Edits to a nanobody designed against EspD

The starting design was a nanobody (VHH) modelled against one face of the ESX-1 secretion-associated protein EspD from Actinomycetota, touching it with all three CDR loops and part of the framework. All structures and binding outcomes reported here were computed, not measured. Numbering is sequential along each chain and follows no antibody scheme.

Target sequence: MSDLGQQVGDVSVPESTEEFYAREFTVFNPAGSVGVTCNGRGQISALMLEPEALTNDETLAEEIVAIAGLARAKQRMELRLFTLLSAEAQGRNPDPIDRFCRRTQKLPTPEEYQDMESAEFARRYPA

Starting design: EVQLVESGGGVVQPGGSLRLSCVASRIDVSLYYIAWYRQTPGNQRDWLATIIPSGSTFYADSVKGRFTVSRDNAKNTVYLQMNSLRPEDTALYYCRDIEDNYWGQGTLVTVSS

Computed backbone of the complex, before any changes:
């Protein structure tokens, strides 16, 4: 709600930078027993463990690191979306901003994030 | 407010099949981790299967090969197809939006002759 007087119906209003920084992006393992949160500033800010996750100590740390990596990747994908939407809302040409996101910051697209997630899960949780 | 409604539970004979449905509102199921769990009296909920946004599916060892999770994005619905049912599959079955931690009310499956 960055423009307090104009939000009506299903009209999308772009987030402010402060609102984006306050967002949280959480990724879970498929069982829902391990969750890691990355905030809008790119910091890991929470770890959620169900008791079931604690029964396999030997691989848990590796699982947490993997899920944390995905949470950071998810935040970086959302940063890309936020950056491009904000530029469009300001009437700016998105092309140079997209090149910066892609080439310099190396921020993933939604499809690239989905591929990262699927690949990591296939590696860790084979059929 | 996210709402999940399970249906399709009932009584079935051993070896039979049943398909459960989980209809979601206020979220697009194609963008969320949607999972199935079951619970018997006196026990914690057991995870069974999850579908993630890419369409990939994951299963607990106890149900691999017998249960299949799928989704229909047009109906905003996630399904659990249960085949080769056994008496020990008798339970209350829940769907869950893992990311938001919302649970449905459950649908009862009874496997007995």
């Amino acid at each position: 709600m960055s423009d307090l007087g104009q939000q009506v119906g299903d009209v999308s209003v772009p987030e402010s930078t402060e609102e984006f920084y306050a967002r949280e992006f959480t990724v879970f393992n498929p069982a829902g027993s391990v969750g890691v949160t990355c905030n809008g500033r790119g910091q890991i800010s929470a770890l959620m463990l169900e008791p079931e996750a604690l029964t396999n100590d030997e691989t848990l740390a590796e699982e947490i690191v993997a899920i944390a990596g995905l949470a950071r990747a998810k935040q970086r994908m959302e940063l890309r979306l936020f950056t491009l939407l904000s530029a469009e809302a300001q009437g700016r040409n998105p092309d140079p901003i997209d090149r910066f996101c892609r080439r310099t910051q190396k921020l993933p697209t939604p499809e690239e994030y989905q591929d990262m997630e699927s690949a990591e899960f296939a590696r860790r949780y084979p059929a | 407010e996210v709402q999940l409604v399970e249906s399709g539970g009932g009584v079935v004979q051993p070896g039979g099949s049943l398909r459960l449905s989980c209809v979601a509102s206020r979220i697009d199921v194609s963008l969320y981790y949607i999972a199935w769990y079951r619970q018997t009296p006196g026990n914690q909920r057991d995870w069974l299967a999850t579908i993630i946004p890419s369409g990939s599916t994951f299963y607990a060892d106890s149900v691999k090969g017998r249960f299949t999770v799928s989704r229909d994005n047009a109906k905003n619905t996630v399904y659990l197809q249960m085949n080769s049912l056994r008496p020990e599959d008798t339970a209350l079955y829940y769907c869950r939006d893992i990311e938001d931690n919302y649970w449905g009310q459950g649908t009862l499956v009874t496997v007995s002759s």

Binder Tyr37, Trp47 and Thr50 hydrogen-bonded to the backbone of the target's Pro30–Ala31 loop. Binder Tyr33, Ile52 and Ser54 met a target helix bearing Glu117, Ser118 and Phe121, while binder Phe58 lay between loop and helix and Lys64 reached the target's C-terminus. In CDR3, Ile98 and Glu99 rested on target Phe28, and Arg96 and Glu99 formed salt bridges with target Glu50 and Lys74, respectively. The edits below are all in the binder, each made on the best design so far and judged against it.

With p.Phe58Tyr/p.Ile98Tyr, predicted affinity decreased sharply. Phe58 had packed against target Pro30, Phe121 and Tyr125, and Ile98 against target Phe28 and Gly32. The new design had no reliable pose, so neither tyrosine could be singled out.

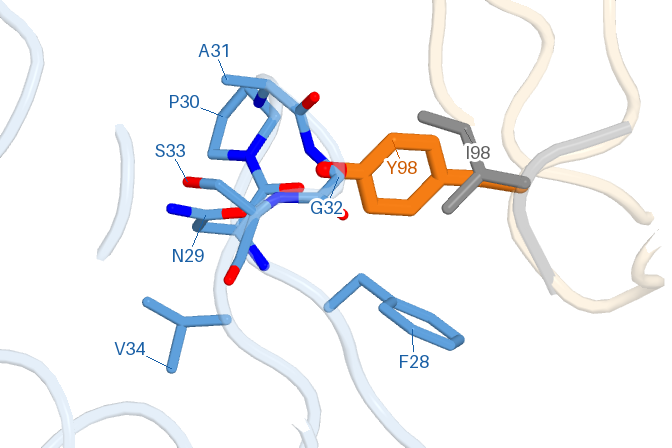
The p.Ile98Tyr edit overlaid on the earlier pose near target Phe28 and Gly32, with the old side chain gray, the new one orange and target residues blue. These views use one predicted model apiece and draw its polar contacts as dashes; only those that persist from model to model count as bonds in the text.

Next came p.Tyr33Phe/p.Phe58Met, and computed binding went far down. In CDR1, the edit removed the hydroxyl of Tyr33, which had hydrogen-bonded to target Glu117; in CDR2, a flexible chain replaced the ring against target Pro30. Either could have mattered, but the pose was too uncertain to tell.

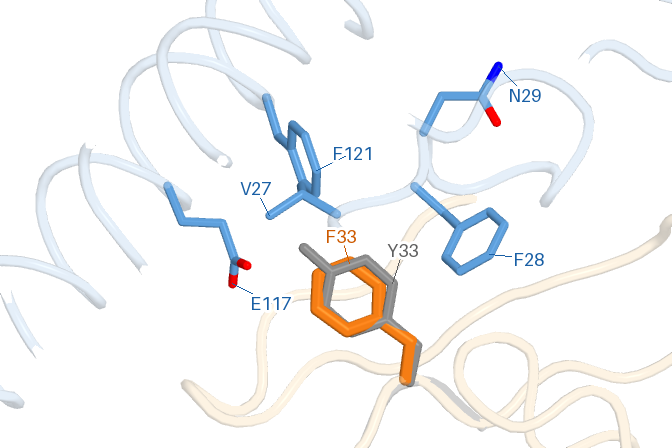
The p.Tyr33Phe edit overlaid on the earlier pose, with target Glu117 and Phe121.

The CDR2 pair p.Ile52Thr/p.Pro53Lys decreased predicted affinity. Ile52 had packed against target Glu117 and Phe121, and Pro53 had grazed target Gln114. Neither replacement kept a stable contact, and binder Ser54 lost its hydrogen bond to target Ser118. Smaller, polar threonine may have covered the helix poorly, or removing proline may have loosened the loop.

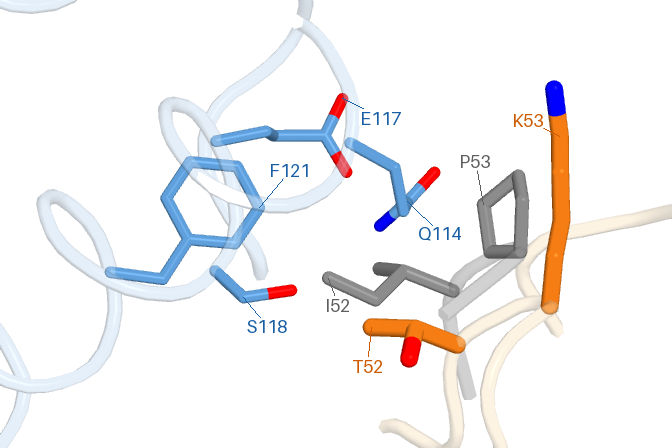
The p.Ile52Thr/p.Pro53Lys edits, with target Gln114, Glu117, Ser118 and Phe121.

For p.Tyr33Arg/p.Ser54Gly, computed binding went up. Arg33 replaced the tyrosine's hydrogen bond to target Glu117 with a salt bridge, and binder Trp47 gained packing on target Tyr125. Gly54 gave up the hydrogen bond to target Ser118, and binder Glu99 lost its salt bridge. A positive charge facing Glu117 plausibly outweighed these losses, though the edits were not tested separately. This became the best design so far.

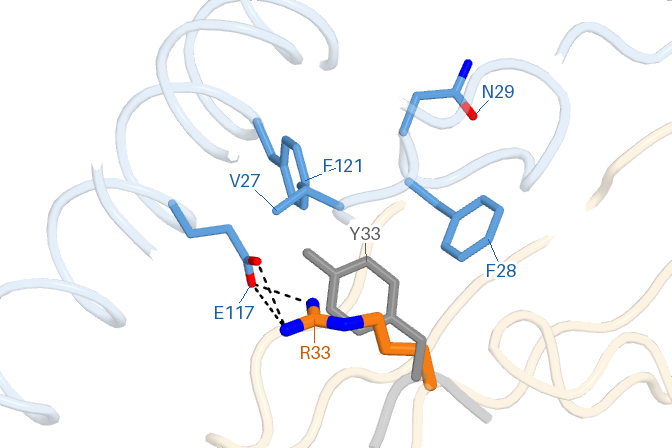
The p.Tyr33Arg edit, with target Phe28, Glu117 and Phe121.

Combining p.Thr50Gly/p.Arg96Ser produced a large decrease in predicted affinity. Thr50 had both packed on and hydrogen-bonded to target Pro30, while Arg96 had engaged target Glu50 and the backbone of Gly32. Glycine has no side chain and serine is short and uncharged, so both holds were probably lost, although no dependable pose emerged.

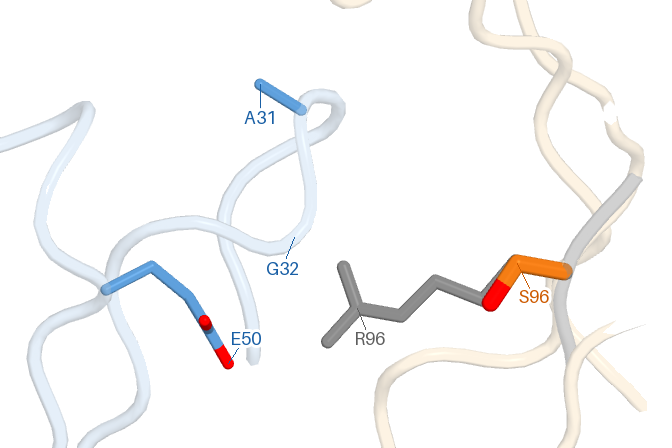
The p.Arg96Ser edit overlaid on the earlier pose, with target Ala31, Gly32 and Glu50.

With p.Gly54Ser/p.Glu99Tyr, predicted affinity increased. The restored Ser54 again hydrogen-bonded to target Ser118. Where Glu99 had packed only on target Phe28, Tyr99 lay along the target strand from Thr26 to Phe28 and hydrogen-bonded to its backbone. A ring with a polar tip seemed to suit this surface, which offers both nonpolar area and backbone groups. Although binder Arg96 lost its bonds to target Gly32 and Glu50, the design improved and both edits were carried forward.

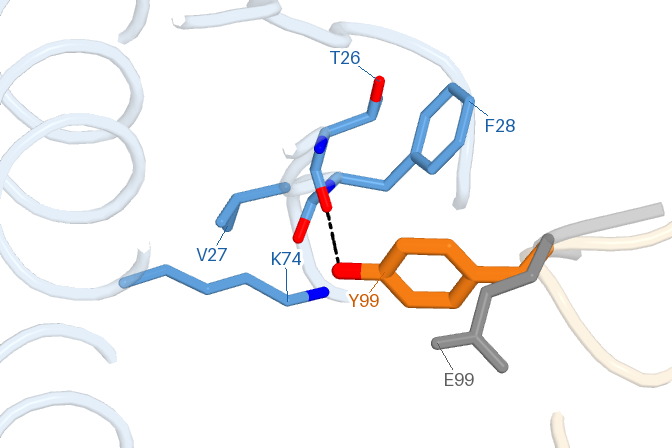
The p.Glu99Tyr edit, with target Thr26, Val27, Phe28 and Lys74.

After p.Phe58Leu/p.Tyr99Met, computed binding went down steeply. The pair removed the ring against target Pro30, Phe121, Ala122 and Tyr125 as well as the one along the target strand. Without a trustworthy pose, their shares of the loss remained unknown.

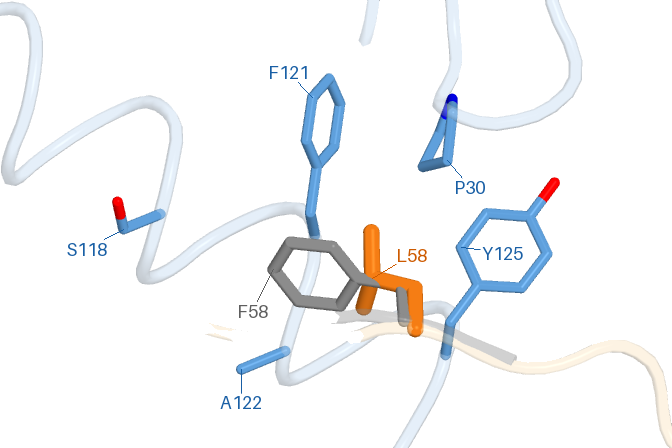
The p.Phe58Leu edit, with target Pro30, Phe121, Ala122 and Tyr125.

The design p.Ile52Val/p.Phe58Leu showed much lower predicted affinity. Both edits shrank side chains that had packed on target Phe121. Trimming them together may have left that ring poorly covered, but the complex could not be modelled with confidence.

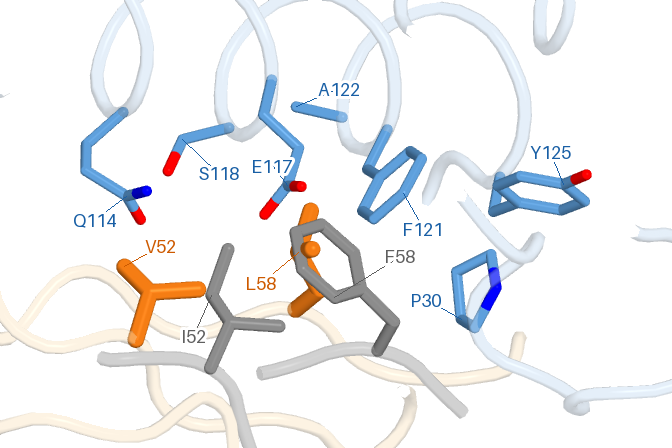
The p.Ile52Val/p.Phe58Leu edits, with target Pro30, Ser118, Phe121 and Tyr125.

Under p.Tyr59Phe/p.Tyr99Val, computed binding went down. Position 59 made no lasting target contact with either ring. Val99 only brushed target Phe28, losing the tyrosine's packing and hydrogen bonds along the strand. That loss was the likelier cause, and the return of the salt bridge between binder Arg96 and target Glu50 did not make up for it.

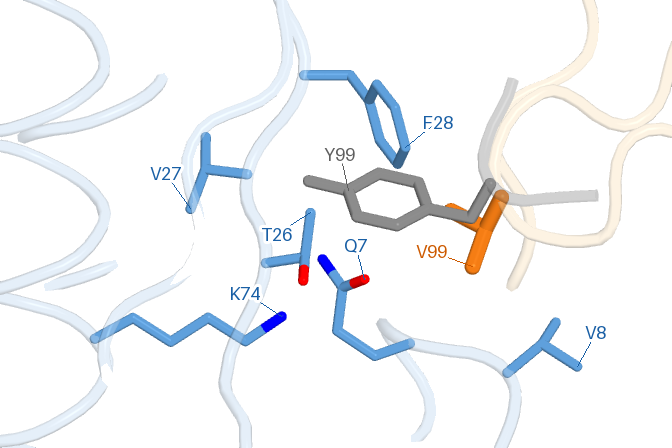
The p.Tyr99Val edit, with target Thr26, Val27 and Phe28.

Introducing p.Phe58Leu/p.Tyr59Ile decreased predicted affinity greatly and left the pose unresolved. Phe58 had spanned the target's loop and helix, whereas Tyr59 had no regular contact. Any effect of Ile59 was therefore probably indirect, perhaps through the shape of CDR2.

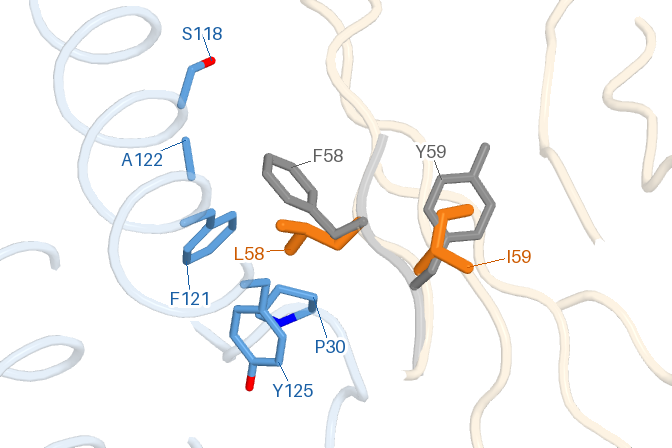
The p.Phe58Leu/p.Tyr59Ile edits overlaid on the earlier pose, with target Pro30, Phe121 and Tyr125.

With p.Arg33Lys/p.Asp100Asn, computed binding went up. Lys33 kept the salt bridge to target Glu117, added another to target Asp3, hydrogen-bonded to Asp3 through the backbone and packed on target Phe121. Binder Ser56 gained a hydrogen bond to target Ser118, and Arg96 again paired with target Glu50. The target's N-terminus now lay against binder Leu31 and Tyr32, and Tyr99 packed on target Met1, Asp3 and Phe28. Lysine appeared to fit well between the acidic residues. Position 100 had no stable contact before or after, but removing its negative charge may also have helped. This became the best design so far.

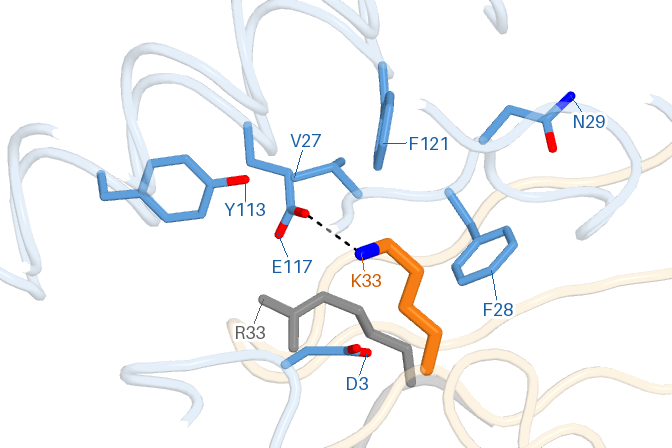
The p.Arg33Lys edit, with target Asp3, Glu117 and Phe121.

The edits p.Leu31Phe/p.Ser56Gly left predicted affinity essentially unchanged. Phe31 packed on target Leu4 instead of Ser2 and retained the backbone-to-backbone hydrogen bond with target Asp3, which needs no particular side chain. Gly56 lost the hydrogen bond to target Ser118, suggesting that this bond was minor or its loss was offset. The edits were not kept.

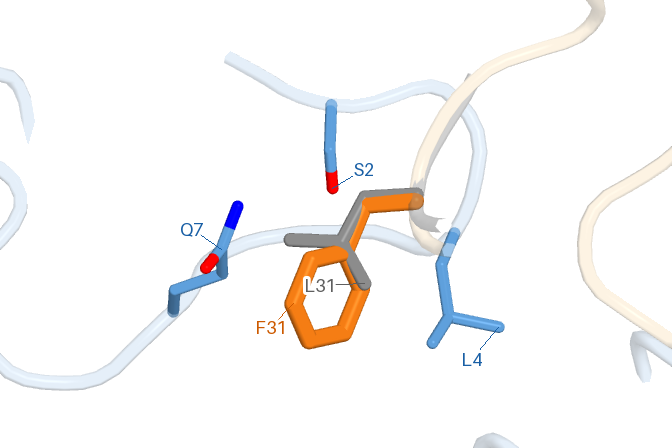
The p.Leu31Phe edit, with target Ser2, Leu4 and Gln7.

For p.Ser56Thr/p.Phe58Leu, computed binding stayed about level. Thr56 preserved the hydrogen bond to target Ser118, and Leu58 packed on target Pro30, Phe121 and Tyr125, missing only Ala122. Leucine could thus serve in this setting, so the earlier losses involving it may have depended on the partner edits or the parent design. With no gain, the pair was not adopted.

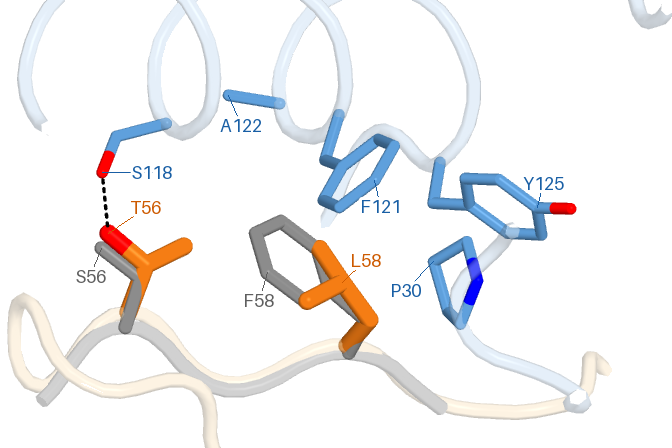
The p.Ser56Thr/p.Phe58Leu edits, with target Pro30, Ser118, Phe121 and Tyr125.

Pairing p.Phe58Leu/p.Arg96Ser sent computed binding far down, with no credible pose. Because Leu58 had just been tolerated alongside Thr56, suspicion fell mainly on the loss of Arg96, which had engaged target Gly32 and Glu50.

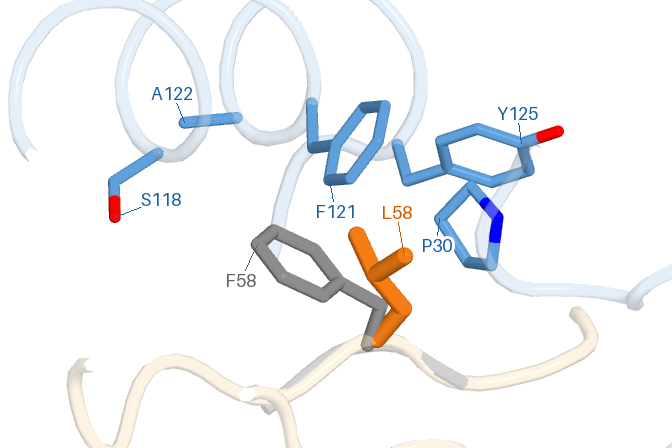
The p.Phe58Leu edit overlaid on the earlier pose, with target Pro30, Phe121, Ala122 and Tyr125.

With p.Tyr32Arg/p.Ser56Thr, predicted affinity decreased substantially. Tyr32 had packed on target Met1 and Ser2, but neither Arg32 nor Thr56 held a contact, and binder Lys33 lost its bonds to target Asp3. Since Thr56 had been tolerated before, the likelier explanation was that the ring at position 32 helped hold the target's N-terminus in place.

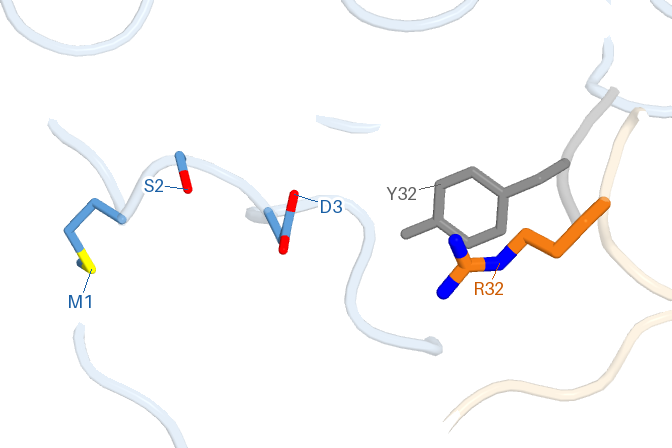
The p.Tyr32Arg edit, with target Met1, Ser2 and Asp3.

The combination p.Tyr32Ser/p.Phe58Tyr brought a large drop in computed binding. Tyr58 kept most of the phenylalanine's packing, but Ser32 did not engage the target, and binder Lys33 lost its salt bridges to target Asp3 and Glu117. This again suggested that Tyr32 supported its neighbor, although a cost from the new hydroxyl at position 58 could not be excluded.

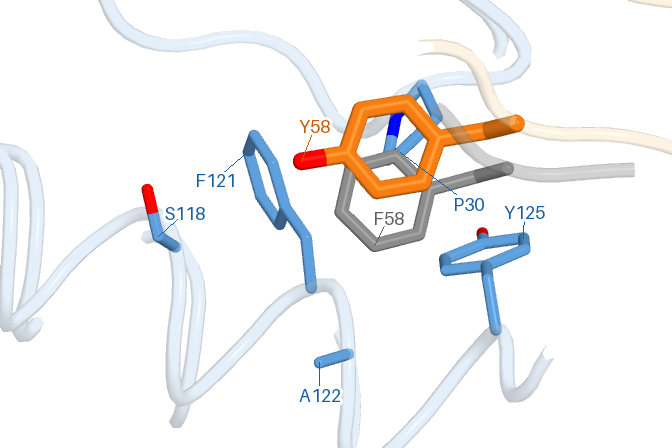
The p.Phe58Tyr edit, with target Pro30, Phe121, Ala122 and Tyr125.

Following p.Ala35Trp/p.Arg96Gln, predicted affinity decreased heavily, and the binder could not be placed reliably. Ala35 had sat just within reach of target Pro30, where tryptophan may have been too bulky, and neutral glutamine could not form a salt bridge with target Glu50.

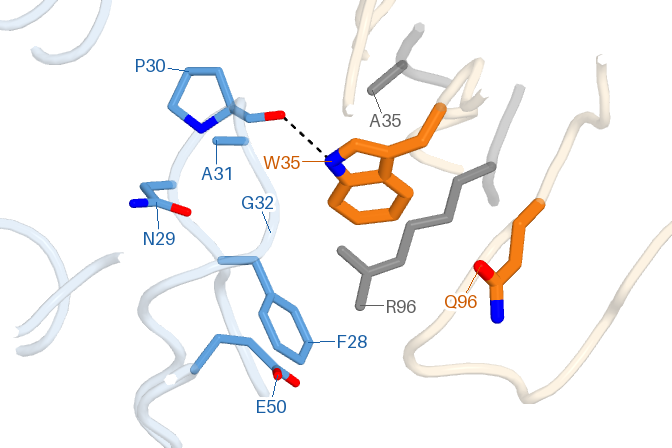
The p.Ala35Trp/p.Arg96Gln edits, with target Pro30, Gly32 and Glu50.

In CDR3, p.Ile98Tyr/p.Tyr99Glu drove computed binding down sharply. Tyr98 kept the isoleucine's packing and added hydrogen bonds to the backbone of target Pro30 and Gly32. Glu99, however, only skimmed target Phe28 and Lys74, and binder Lys33 lost its hold on target Asp3. The added contacts apparently could not compensate for a weaker grip on the target's N-terminus.

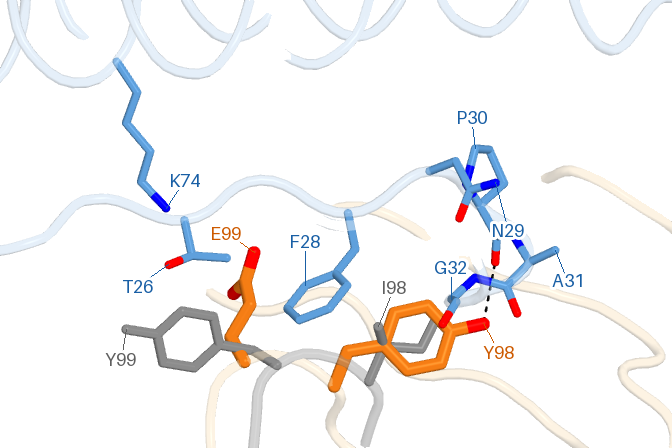
The p.Ile98Tyr/p.Tyr99Glu edits, with target Phe28, Pro30, Gly32 and Lys74.

With p.Lys33Asn/p.Tyr99Glu, predicted affinity decreased by a wide margin. Short, neutral Asn33 formed no salt bridges and made only glancing contact with target Phe28, Glu117 and Phe121. Glu99 paired with target Lys74 but gave up the tyrosine's packing on target Met1, Asp3 and Phe28, which seemed a poor exchange.

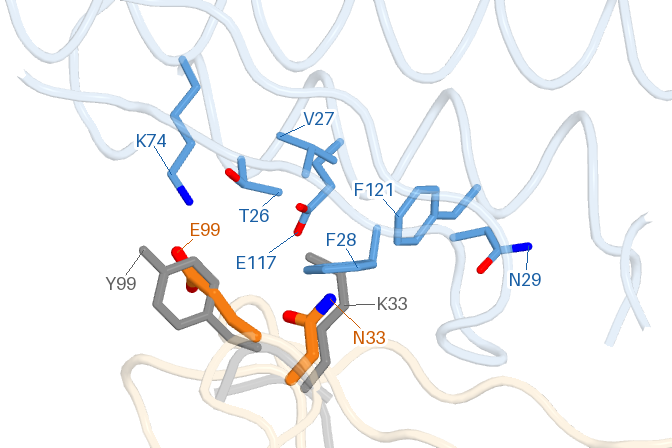
The p.Lys33Asn/p.Tyr99Glu edits, with target Phe28, Lys74, Glu117 and Phe121.

The best design overall was the one produced by p.Arg33Lys/p.Asp100Asn. It differed from the start by p.Tyr33Lys/p.Glu99Tyr/p.Asp100Asn, with a confidently modelled interface and much higher predicted affinity.

Final design: EVQLVESGGGVVQPGGSLRLSCVASRIDVSLYKIAWYRQTPGNQRDWLATIIPSGSTFYADSVKGRFTVSRDNAKNTVYLQMNSLRPEDTALYYCRDIYNNYWGQGTLVTVSS

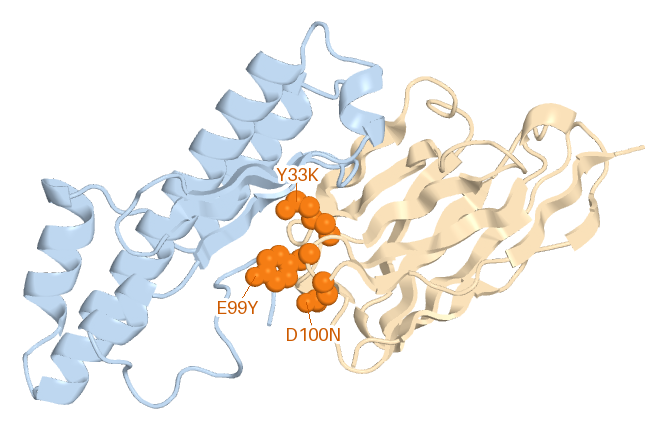
The whole final complex, with the target pale blue, the binder pale orange and the side chains that differ from the start as orange spheres.

Against this target, the predictions favored a positive side chain at binder position 33, with lysine reaching both target Asp3 and Glu117, and tyrosines at 32 and 99 to pack on the target's N-terminus and, for Tyr99, on Phe28. They favored keeping Arg96 near target Glu50 and Gly32, and nonpolar packing from Ile52, Phe58 and Ile98 around target Phe121, Pro30 and Phe28. Binder Tyr37, Trp47 and Thr50 anchored the target loop through its backbone, though the first two were never varied. Positions 31 and 56 appeared more forgiving, and leucine at 58 was tolerated in only one setting. Because edits came in pairs, these assignments remain inferences, but the predictions argued against removing the charge at 33 or 96, replacing the ring at 32 or 99, shrinking 50 or 52, or placing a bulky residue at 35.